Engineer: The surface this minibinder covers is a stretch of helix and nearby loops on a DUF982 domain-containing protein from an unclassified Mesorhizobium.

The target sequence is: MDHAHAISLVTMARHAWLNGFPITADVYMRQALRCANRLRDGRYKRQIFVIRNKMRPRVAAALSPSPVGV

The starting binder is: NLLKRAKSIANKARELMEGVDDDSEEGEEMMAYMLELANILEKIFKVKGDPKKVEKLLKEQEAVLAKIREVRKKVEAKENQ

Predicted starting complex, target first:
Amino acid sequence: MDHAHAISLVTMARHAWLNGFPITADVYMRQALRCANRLRDGRYKRQIFVIRNKMRPRVAAALSPSPVGV
Amino acid sequence: NLLKRAKSIANKARELMEGVDDDSEEGEEMMAYMLELANILEKIFKVKGDPKKVEKLLKEQEAVLAKIREVRKKVEAKENQ
């Protein structure tokens, strides 16, 4: 596992997010976080964590069992 | 409600992944299936006005959920050894 692979996963997450697939995007980010952990790159791990936290409200809304907004 | 059912399937998959080490073989396998499931769910969101397309995608979701359940059983079997 190398940094190029982790960057590719983040790139795929961004594309999924922009295409309206936030749940798919979050799974890509979870895979990227796993790669960052294996690389022991604490700075990159933190960057991924920050991005995932920003994504969390939209991911949670998409998975909510309540259709309140609809 | 078909959309509610699709979300329920995705939430069940997330529950099945609880406590599984993402760095394990099983964690890696489950994340690959979860990616597949998430993609299907979000296709359902895109075609939610067409019940026939939604029903087909729901069947695909159920198949992927069954695979996640299989991986979960492997995890539980290893925990008992």
């Amino acid at each position: 596992m190398d940094h190029a692979h982790a960057i590719s996963l983040v790139t795929m997450a961004r594309h999924a997010w922009l295409n309206g697939f936030p749940i798919t995007a979050d799974v890509y980010m979870r895979q990227a976080l796993r790669c960052a952990n294996r690389l022991r790159d604490g700075r990159y791990k933190r960057q991924i964590f920050v991005i995932r936290n920003k994504m969390r409200p939209r991911v949670a809304a998409a998975l909510s069992p309540s259709p309140v907004g609809v | 409600n078909l959309l509610k059912r699709a979300k329920s399937i995705a939430n069940k998959a997330r529950e099945l992944m609880e406590g599984v080490d993402d760095d394990s073989e099983e964690g890696e396998e489950m994340m690959a299936y979860m990616l597949e499931l998430a993609n299907i769910l979000e296709k359902i969101f895109k075609v939610k006005g067409d019940p026939k397309k939604v029903e087909k995608l729901l069947k695909e979701q159920e198949a992927v959920l069954a695979k996640i359940r299989e991986v979960r059983k492997k995890v539980e079997a290893k925990e008992n050894q």

How do they meet?

Analyst: Every structure and binding effect here is computed, and nothing is measured. The binder's second helix lies across the target's Phe21, Ile23, Thr24, Val27 and Tyr28. Its first helix reaches target Leu63 and Ser64, while acidic residues in and just after the connecting loop pair with target Arg30, Arg34 and Arg38.

Engineer: Each candidate makes swaps in the running best, initially the starting binder. What do E28D and F45V do?

Analyst: They are expected to hurt. The binder's shorter Asp28 keeps the salt bridge to target Arg34 and adds Arg38, but no longer rests against Arg34. Binder Asp22 switches from target Arg30 to Arg34, and Val45 loses the light contact of the binder's phenylalanine. Charge pairing may not make up for lost packing.

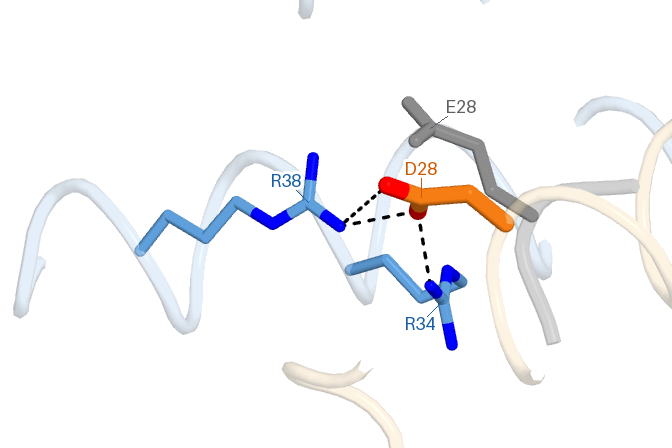
E28D near target Arg34 and Arg38, with the old side chain gray, the new one orange and target residues blue. Only one of the repeated predictions is pictured each time, with dashes for its possible hydrogen bonds; only those that persist from model to model count as bonds in the text.

Engineer: And E28A with F45Y?

Analyst: That is a poorer predicted binder. Binder Ala28 touches target Arg34 but has no charge for a salt bridge. Binder Tyr45 gains contact with target Phe21, yet the binder's Lys7 and Glu42 lose hydrogen bonds to the target backbone.

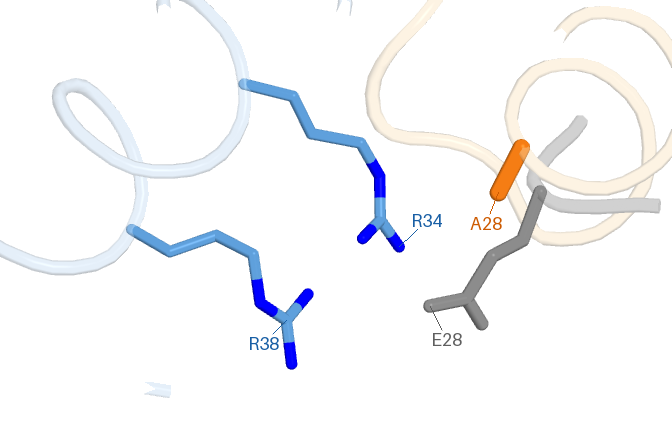
E28A near target Arg34 and Arg38.

Engineer: What about K7Q, N11F, N39T and F45L?

Analyst: This candidate is far less likely to bind, by the model, and its placement is uncertain. Binder Lys7 and Asn11 normally hydrogen-bond to the backbone of target Ser64 and Leu63. Phenylalanine's side chain cannot do that, which may contribute.

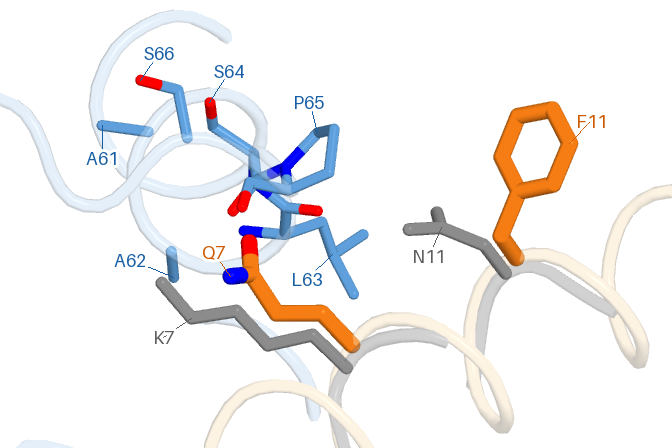
K7Q and N11F, overlaid on the earlier pose, near target Ala62, Leu63 and Ser64.

Engineer: Suppose we take N11Q, D22A, L35I and F45A.

Analyst: The result is predicted to bind more weakly, with no reliable arrangement to inspect. Alanine cannot keep binder Asp22's salt bridge to target Arg30, and isoleucine, branching nearer the backbone, may fit target Val27 and Tyr28 less well than binder Leu35.

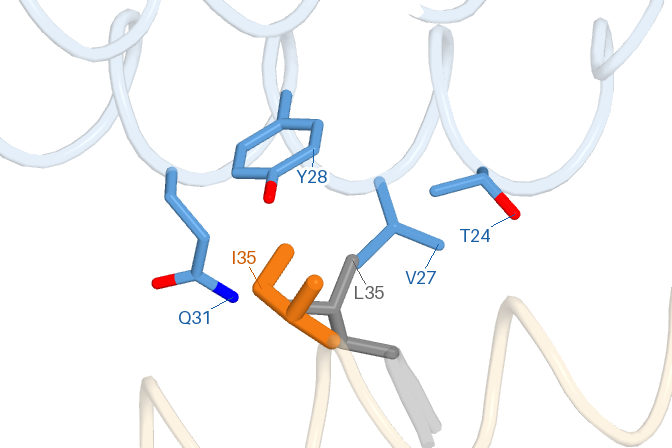
L35I near target Val27 and Tyr28.

Engineer: How do D23K and E42L fare?

Analyst: They are predicted to be very harmful, and the model cannot settle on a complex. Lysine puts a positive charge where binder Asp23 pairs with target Arg38, so repulsion is plausible. Leucine gives up binder Glu42's hydrogen bonding to target Ile23 and Thr24, though its share of the harm is unknown.

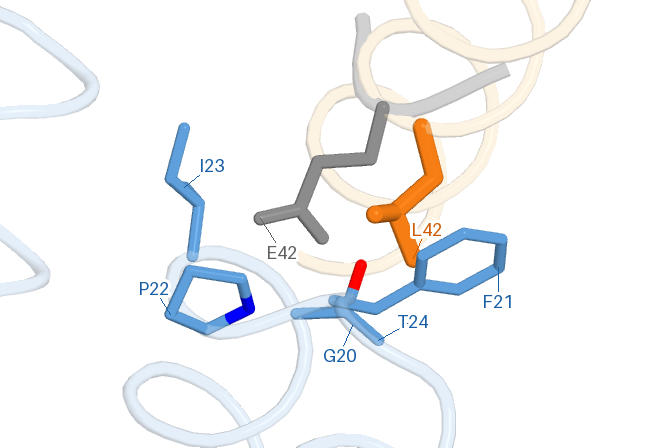
E42L, overlaid on the earlier pose, near target Phe21, Ile23 and Thr24.

Engineer: What happens with M31L and E42A?

Analyst: This pair is predicted to bind much more tightly and becomes the running best. Binder Leu31 stays against target Arg30 and Gln31 but leaves Arg34. Binder Ala42 keeps contact with target Phe21 without the glutamate's hydrogen bonds. Binder Lys4, Lys7 and Met34 gain packing against target Pro65, Ala62 and Val27 respectively, while Asn11, Leu41 and Lys46 loosen their holds. Smaller side chains may let the helices seat better, but neither swap can claim the credit alone.

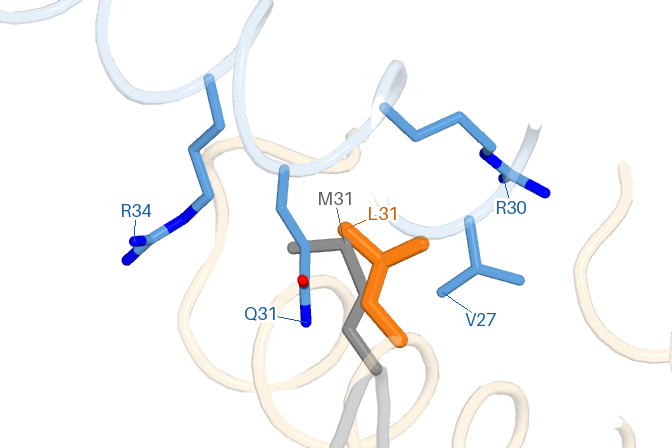
M31L near target Arg30, Gln31 and Arg34.

Engineer: From there, what of A10Y, D22Y, M34Y and N39A?

Analyst: They make a much poorer predicted binder, with no trustworthy docking. The tyrosines add bulk where binder Ala10 skims target Ile23 and Leu63 and binder Met34 meets target Val27, so crowding is possible. Binder Asp22's charge opposite target Arg30 also goes.

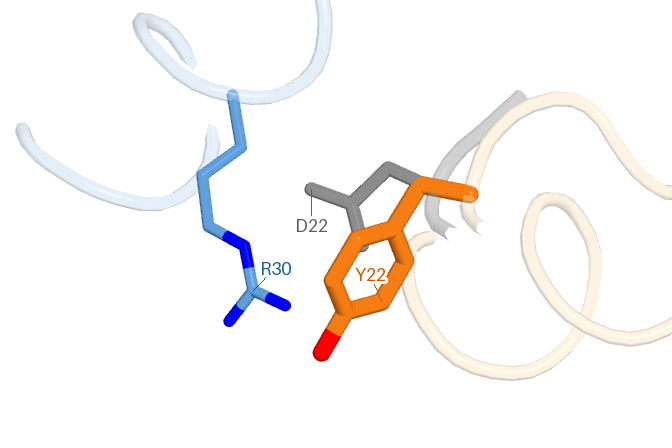
D22Y, overlaid on the earlier pose, near target Arg30.

Engineer: And K4E, N11S, E28Q and K46Q?

Analyst: Expect these to hurt a great deal. Binder Ser11 makes a hydrogen bond to the backbone of target Leu63, but neutral Gln28 loses the salt bridge to target Arg34. Binder Glu4 leaves target Pro65, and binder Leu31 slips off target Gln31. The losses apparently outweigh the new bond.

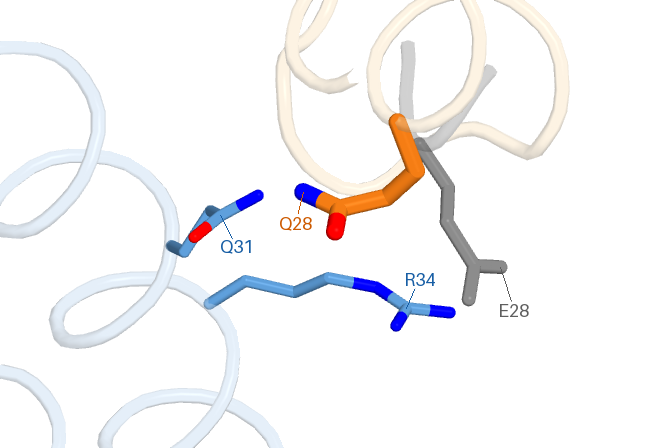
E28Q near target Gln31 and Arg34.

Engineer: Take D23E, L31Y, M34I and A42I.

Analyst: By the model, binding becomes far less likely, and the binder's position is unresolved. Larger residues replace binder Leu31 and Ala42, possibly crowding target Gln31 and Phe21. Binder Glu23 keeps the aspartate's charge but changes its reach.

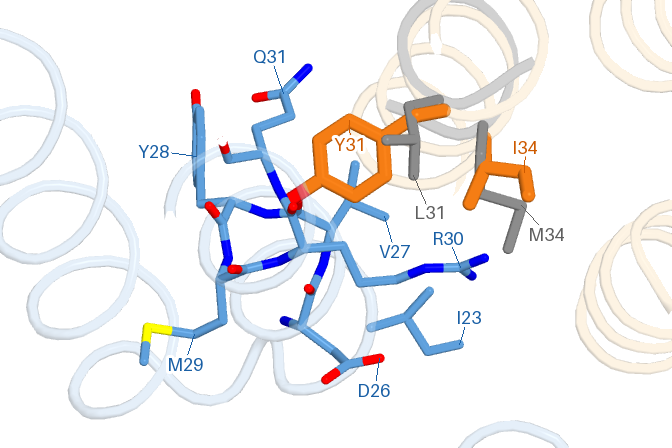
L31Y and M34I, overlaid on the earlier pose, near target Val27, Arg30 and Gln31.

Engineer: What do A10R, L31F, L35R and A42Q give?

Analyst: Much weaker predicted binding, without a dependable structure. Arginine brings charge to the spot where binder Leu35 lies against target Val27 and Tyr28, probably a poor match for that hydrophobic patch. The other swaps all enlarge side chains facing the target.

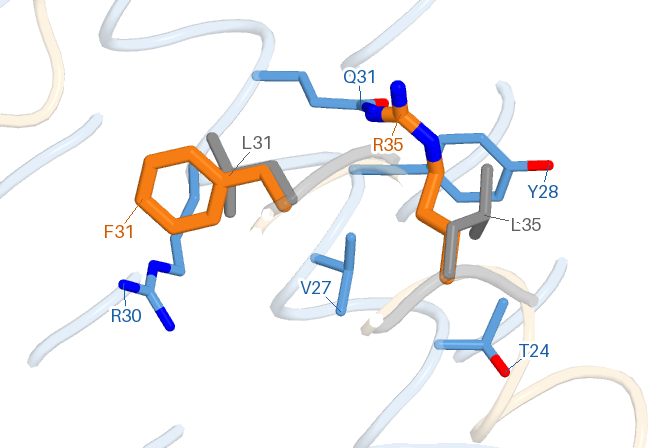
L31F and L35R, overlaid on the earlier pose, near target Val27, Tyr28 and Gln31.

Engineer: How about A38E with F45V?

Analyst: The pair is predicted to be strongly harmful, and the binding geometry is in doubt. Binder Ala38 nestles against target Ile23 and Thr24, where a longer, charged side chain may not fit. Binder Phe45 only grazes target Val70, but its replacement could matter too.

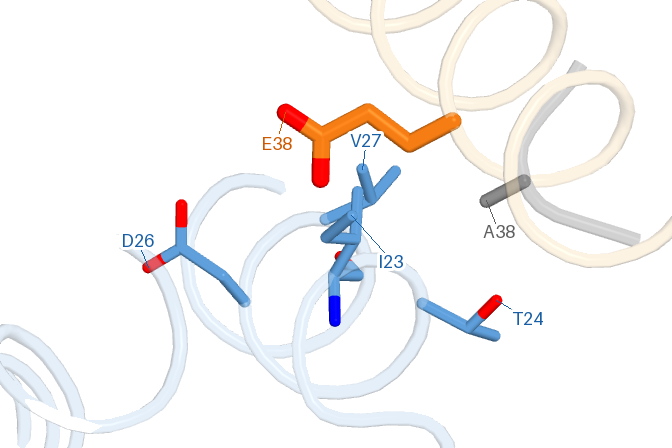
A38E near target Ile23 and Thr24.

Engineer: What about D23N and E29K?

Analyst: These are expected to help, and both carry into the running best. Binder Asp23 has a salt bridge to target Arg34 and hydrogen bonds to Asn37 and Arg38. Its replacement, asparagine, keeps the bond to target Asn37 and lies snugly against it, giving up the rest. Binder position 29 makes no lasting contact either way, and binder Lys4 leaves target Pro65. The contacts do not clearly explain the gain.

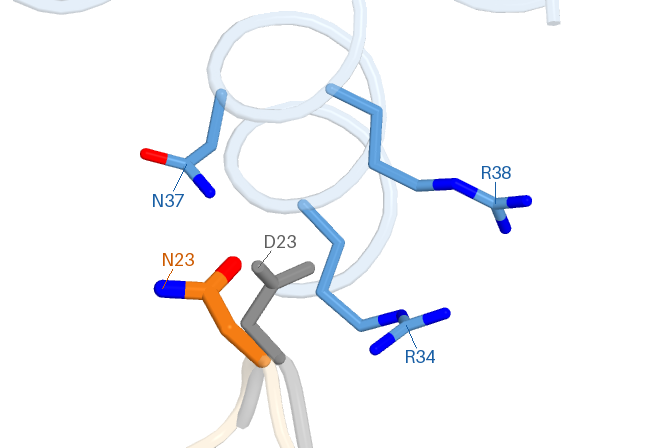
D23N near target Arg34, Asn37 and Arg38.

Engineer: Now K4R, N11Q, D22N and L41F?

Analyst: That candidate is a far poorer predicted binder, and the model cannot place it with confidence. Asparagine resembles binder Asp22 in shape but lacks the charge to pair with target Arg30. That is a reasonable suspect, since the other positions have little or no contact to lose.

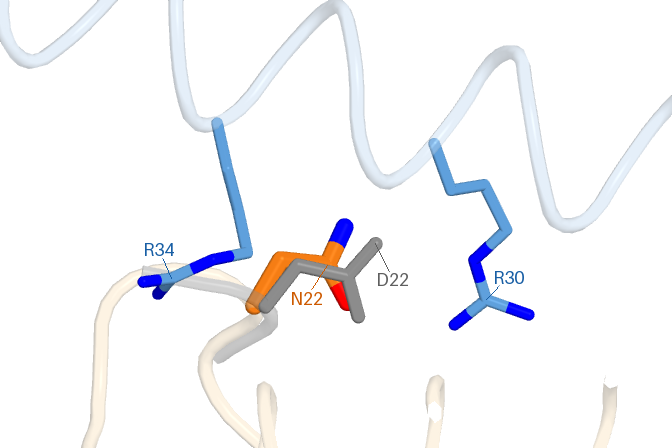
D22N, overlaid on the earlier pose, near target Arg30 and Arg34.

Engineer: And K4R, D22E, L35A and L41Q?

Analyst: They are expected to hurt badly, leaving no clear bound arrangement. Alanine removes most of the side chain with which binder Leu35 covers target Val27 and Tyr28. Binder Glu22 stays negative, but its extra length may spoil the fit to target Arg30.

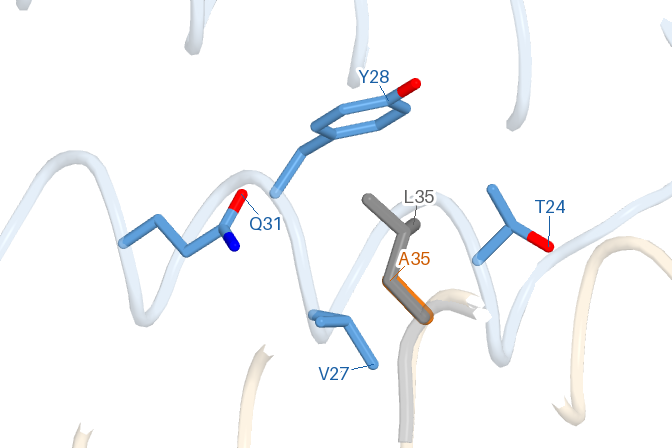
L35A, overlaid on the earlier pose, near target Val27 and Tyr28.

Engineer: What do R14Q and N39S do?

Analyst: The model rates this candidate much less likely to bind and is unsure where it sits. Binder Arg14 leans on target Leu63, and the shorter glutamine may cover it less well. Binder Asn39 only brushes target Thr24, so the old contacts hardly explain so large a drop.

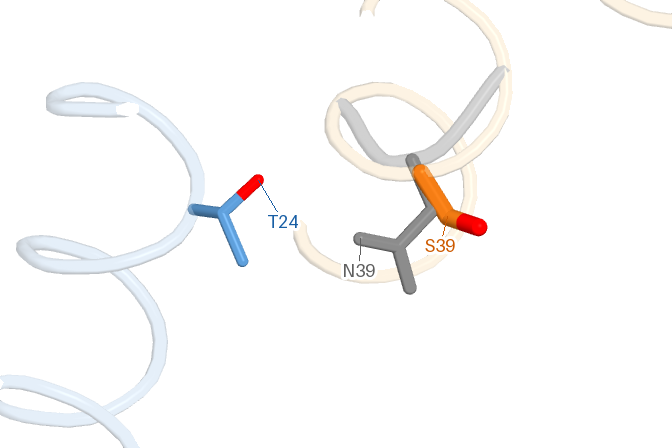
N39S, overlaid on the earlier pose, near target Thr24.

Engineer: Consider N23D, L31N, N39E and A42E.

Analyst: Predicted binding is far weaker, and any new contacts are uncertain. Two swaps restore starting residues. Polar asparagine may be a poor substitute for binder Leu31 against target Arg30 and Gln31, and binder Glu39 and Glu42 put charges close together near target Thr24 and Phe21.

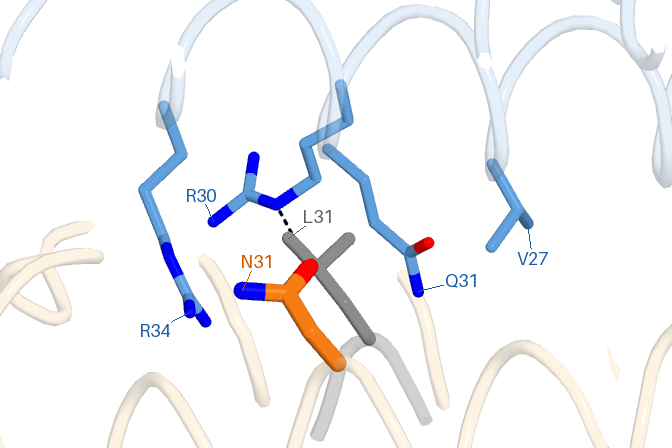
L31N near target Arg30 and Gln31.

Engineer: What of N23L, S24D, E28Q and L31F?

Analyst: Together they are predicted to be very harmful, with no convincing fit. Leucine's side chain cannot hydrogen-bond to target Asn37 as binder Asn23 does, and glutamine cannot form the salt bridge to target Arg34. A ring at binder position 31 may add crowding.

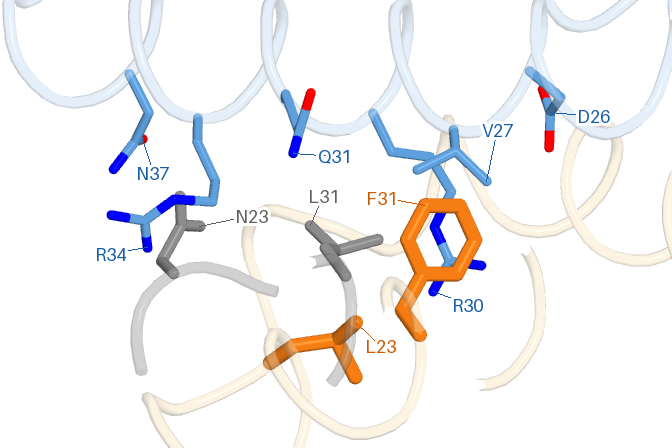
L31F and N23L, overlaid on the earlier pose, near target Arg30, Gln31 and Asn37.

Engineer: How do K4R, N11A, R14Y and N39L fare?

Analyst: They give a better predicted binder, and all four join the running best. Binder Tyr14 keeps the arginine's contact with target Leu63, adds packing against Val27 and hydrogen-bonds to Asp26. A ring tipped with a hydroxyl suits such a mixed surface. Binder Ala11 sits against target Leu63, which the asparagine by this stage only grazes. Binder Arg4 and Leu39 lightly touch target Pro67 and Thr24. The tyrosine is an appealing explanation, but its effect is not isolated.

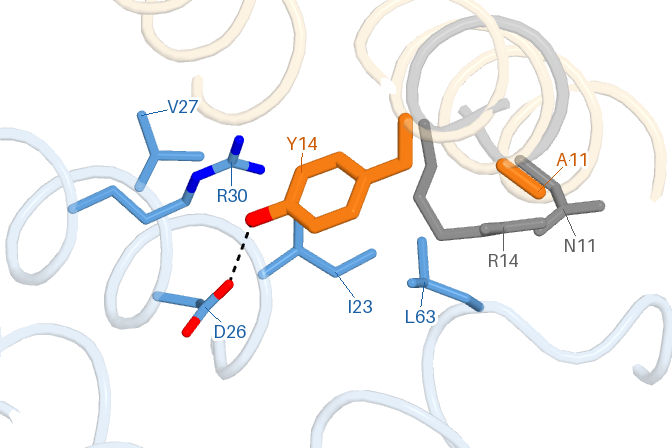
R14Y and N11A near target Asp26, Val27 and Leu63.

Engineer: And L16A with A32K?

Analyst: They are predicted to be harmless but no real help, so the running best stands. Binder position 16 has no persistent target contact with either residue, and position 32 only skims target Gln31 before and after.

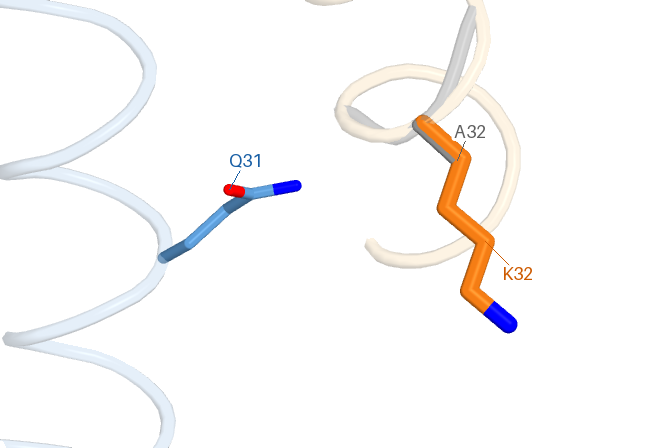
A32K near target Gln31.

Engineer: Which design comes out best overall?

Analyst: The one carrying K4R, N11A, R14Y, D23N, E29K, M31L, N39L and E42A. It is predicted to bind much more tightly than the start, with a confidently modelled interface.

Its sequence is: NLLRRAKSIAAKAYELMEGVDDNSEEGEKMLAYMLELALILAKIFKVKGDPKKVEKLLKEQEAVLAKIREVRKKVEAKENQ

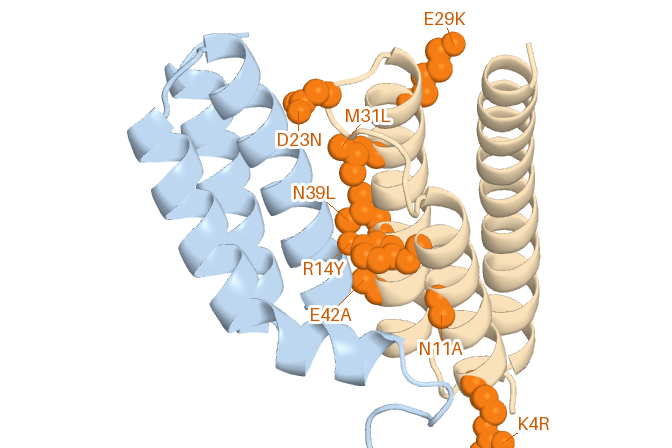
The final complex, with the target pale blue, the binder pale orange and side chains that differ from the start as orange spheres.

Engineer: So what does this target want from a binder?

Analyst: The predictions favor a close-fitting, nonpolar face on the binder's second helix. Leu31 meets target Arg30 and Gln31, Met34 and Leu35 cover target Val27, and Leu35 also reaches target Tyr28. Small alanines at binder positions 38 and 42 fit against target Ile23, Thr24 and Phe21, with binder Lys46 also resting on Phe21.

Beside that face, they favor binder Asp22 and Glu28 as acidic partners for target Arg30 and Arg34, and a neutral Asn23 bonding to target Asn37. On the first helix, they favor Lys7 bonding to the backbone of target Ser64, a small Ala11 against target Leu63, and Tyr14 spanning target Asp26, Val27 and Leu63.

They argue against aromatic rings at binder position 31, replacing Leu35, bulk or charge at 38 and 42, and altering Asp22 or Glu28. Every swap comes in company, so these preferences are inferences from combinations.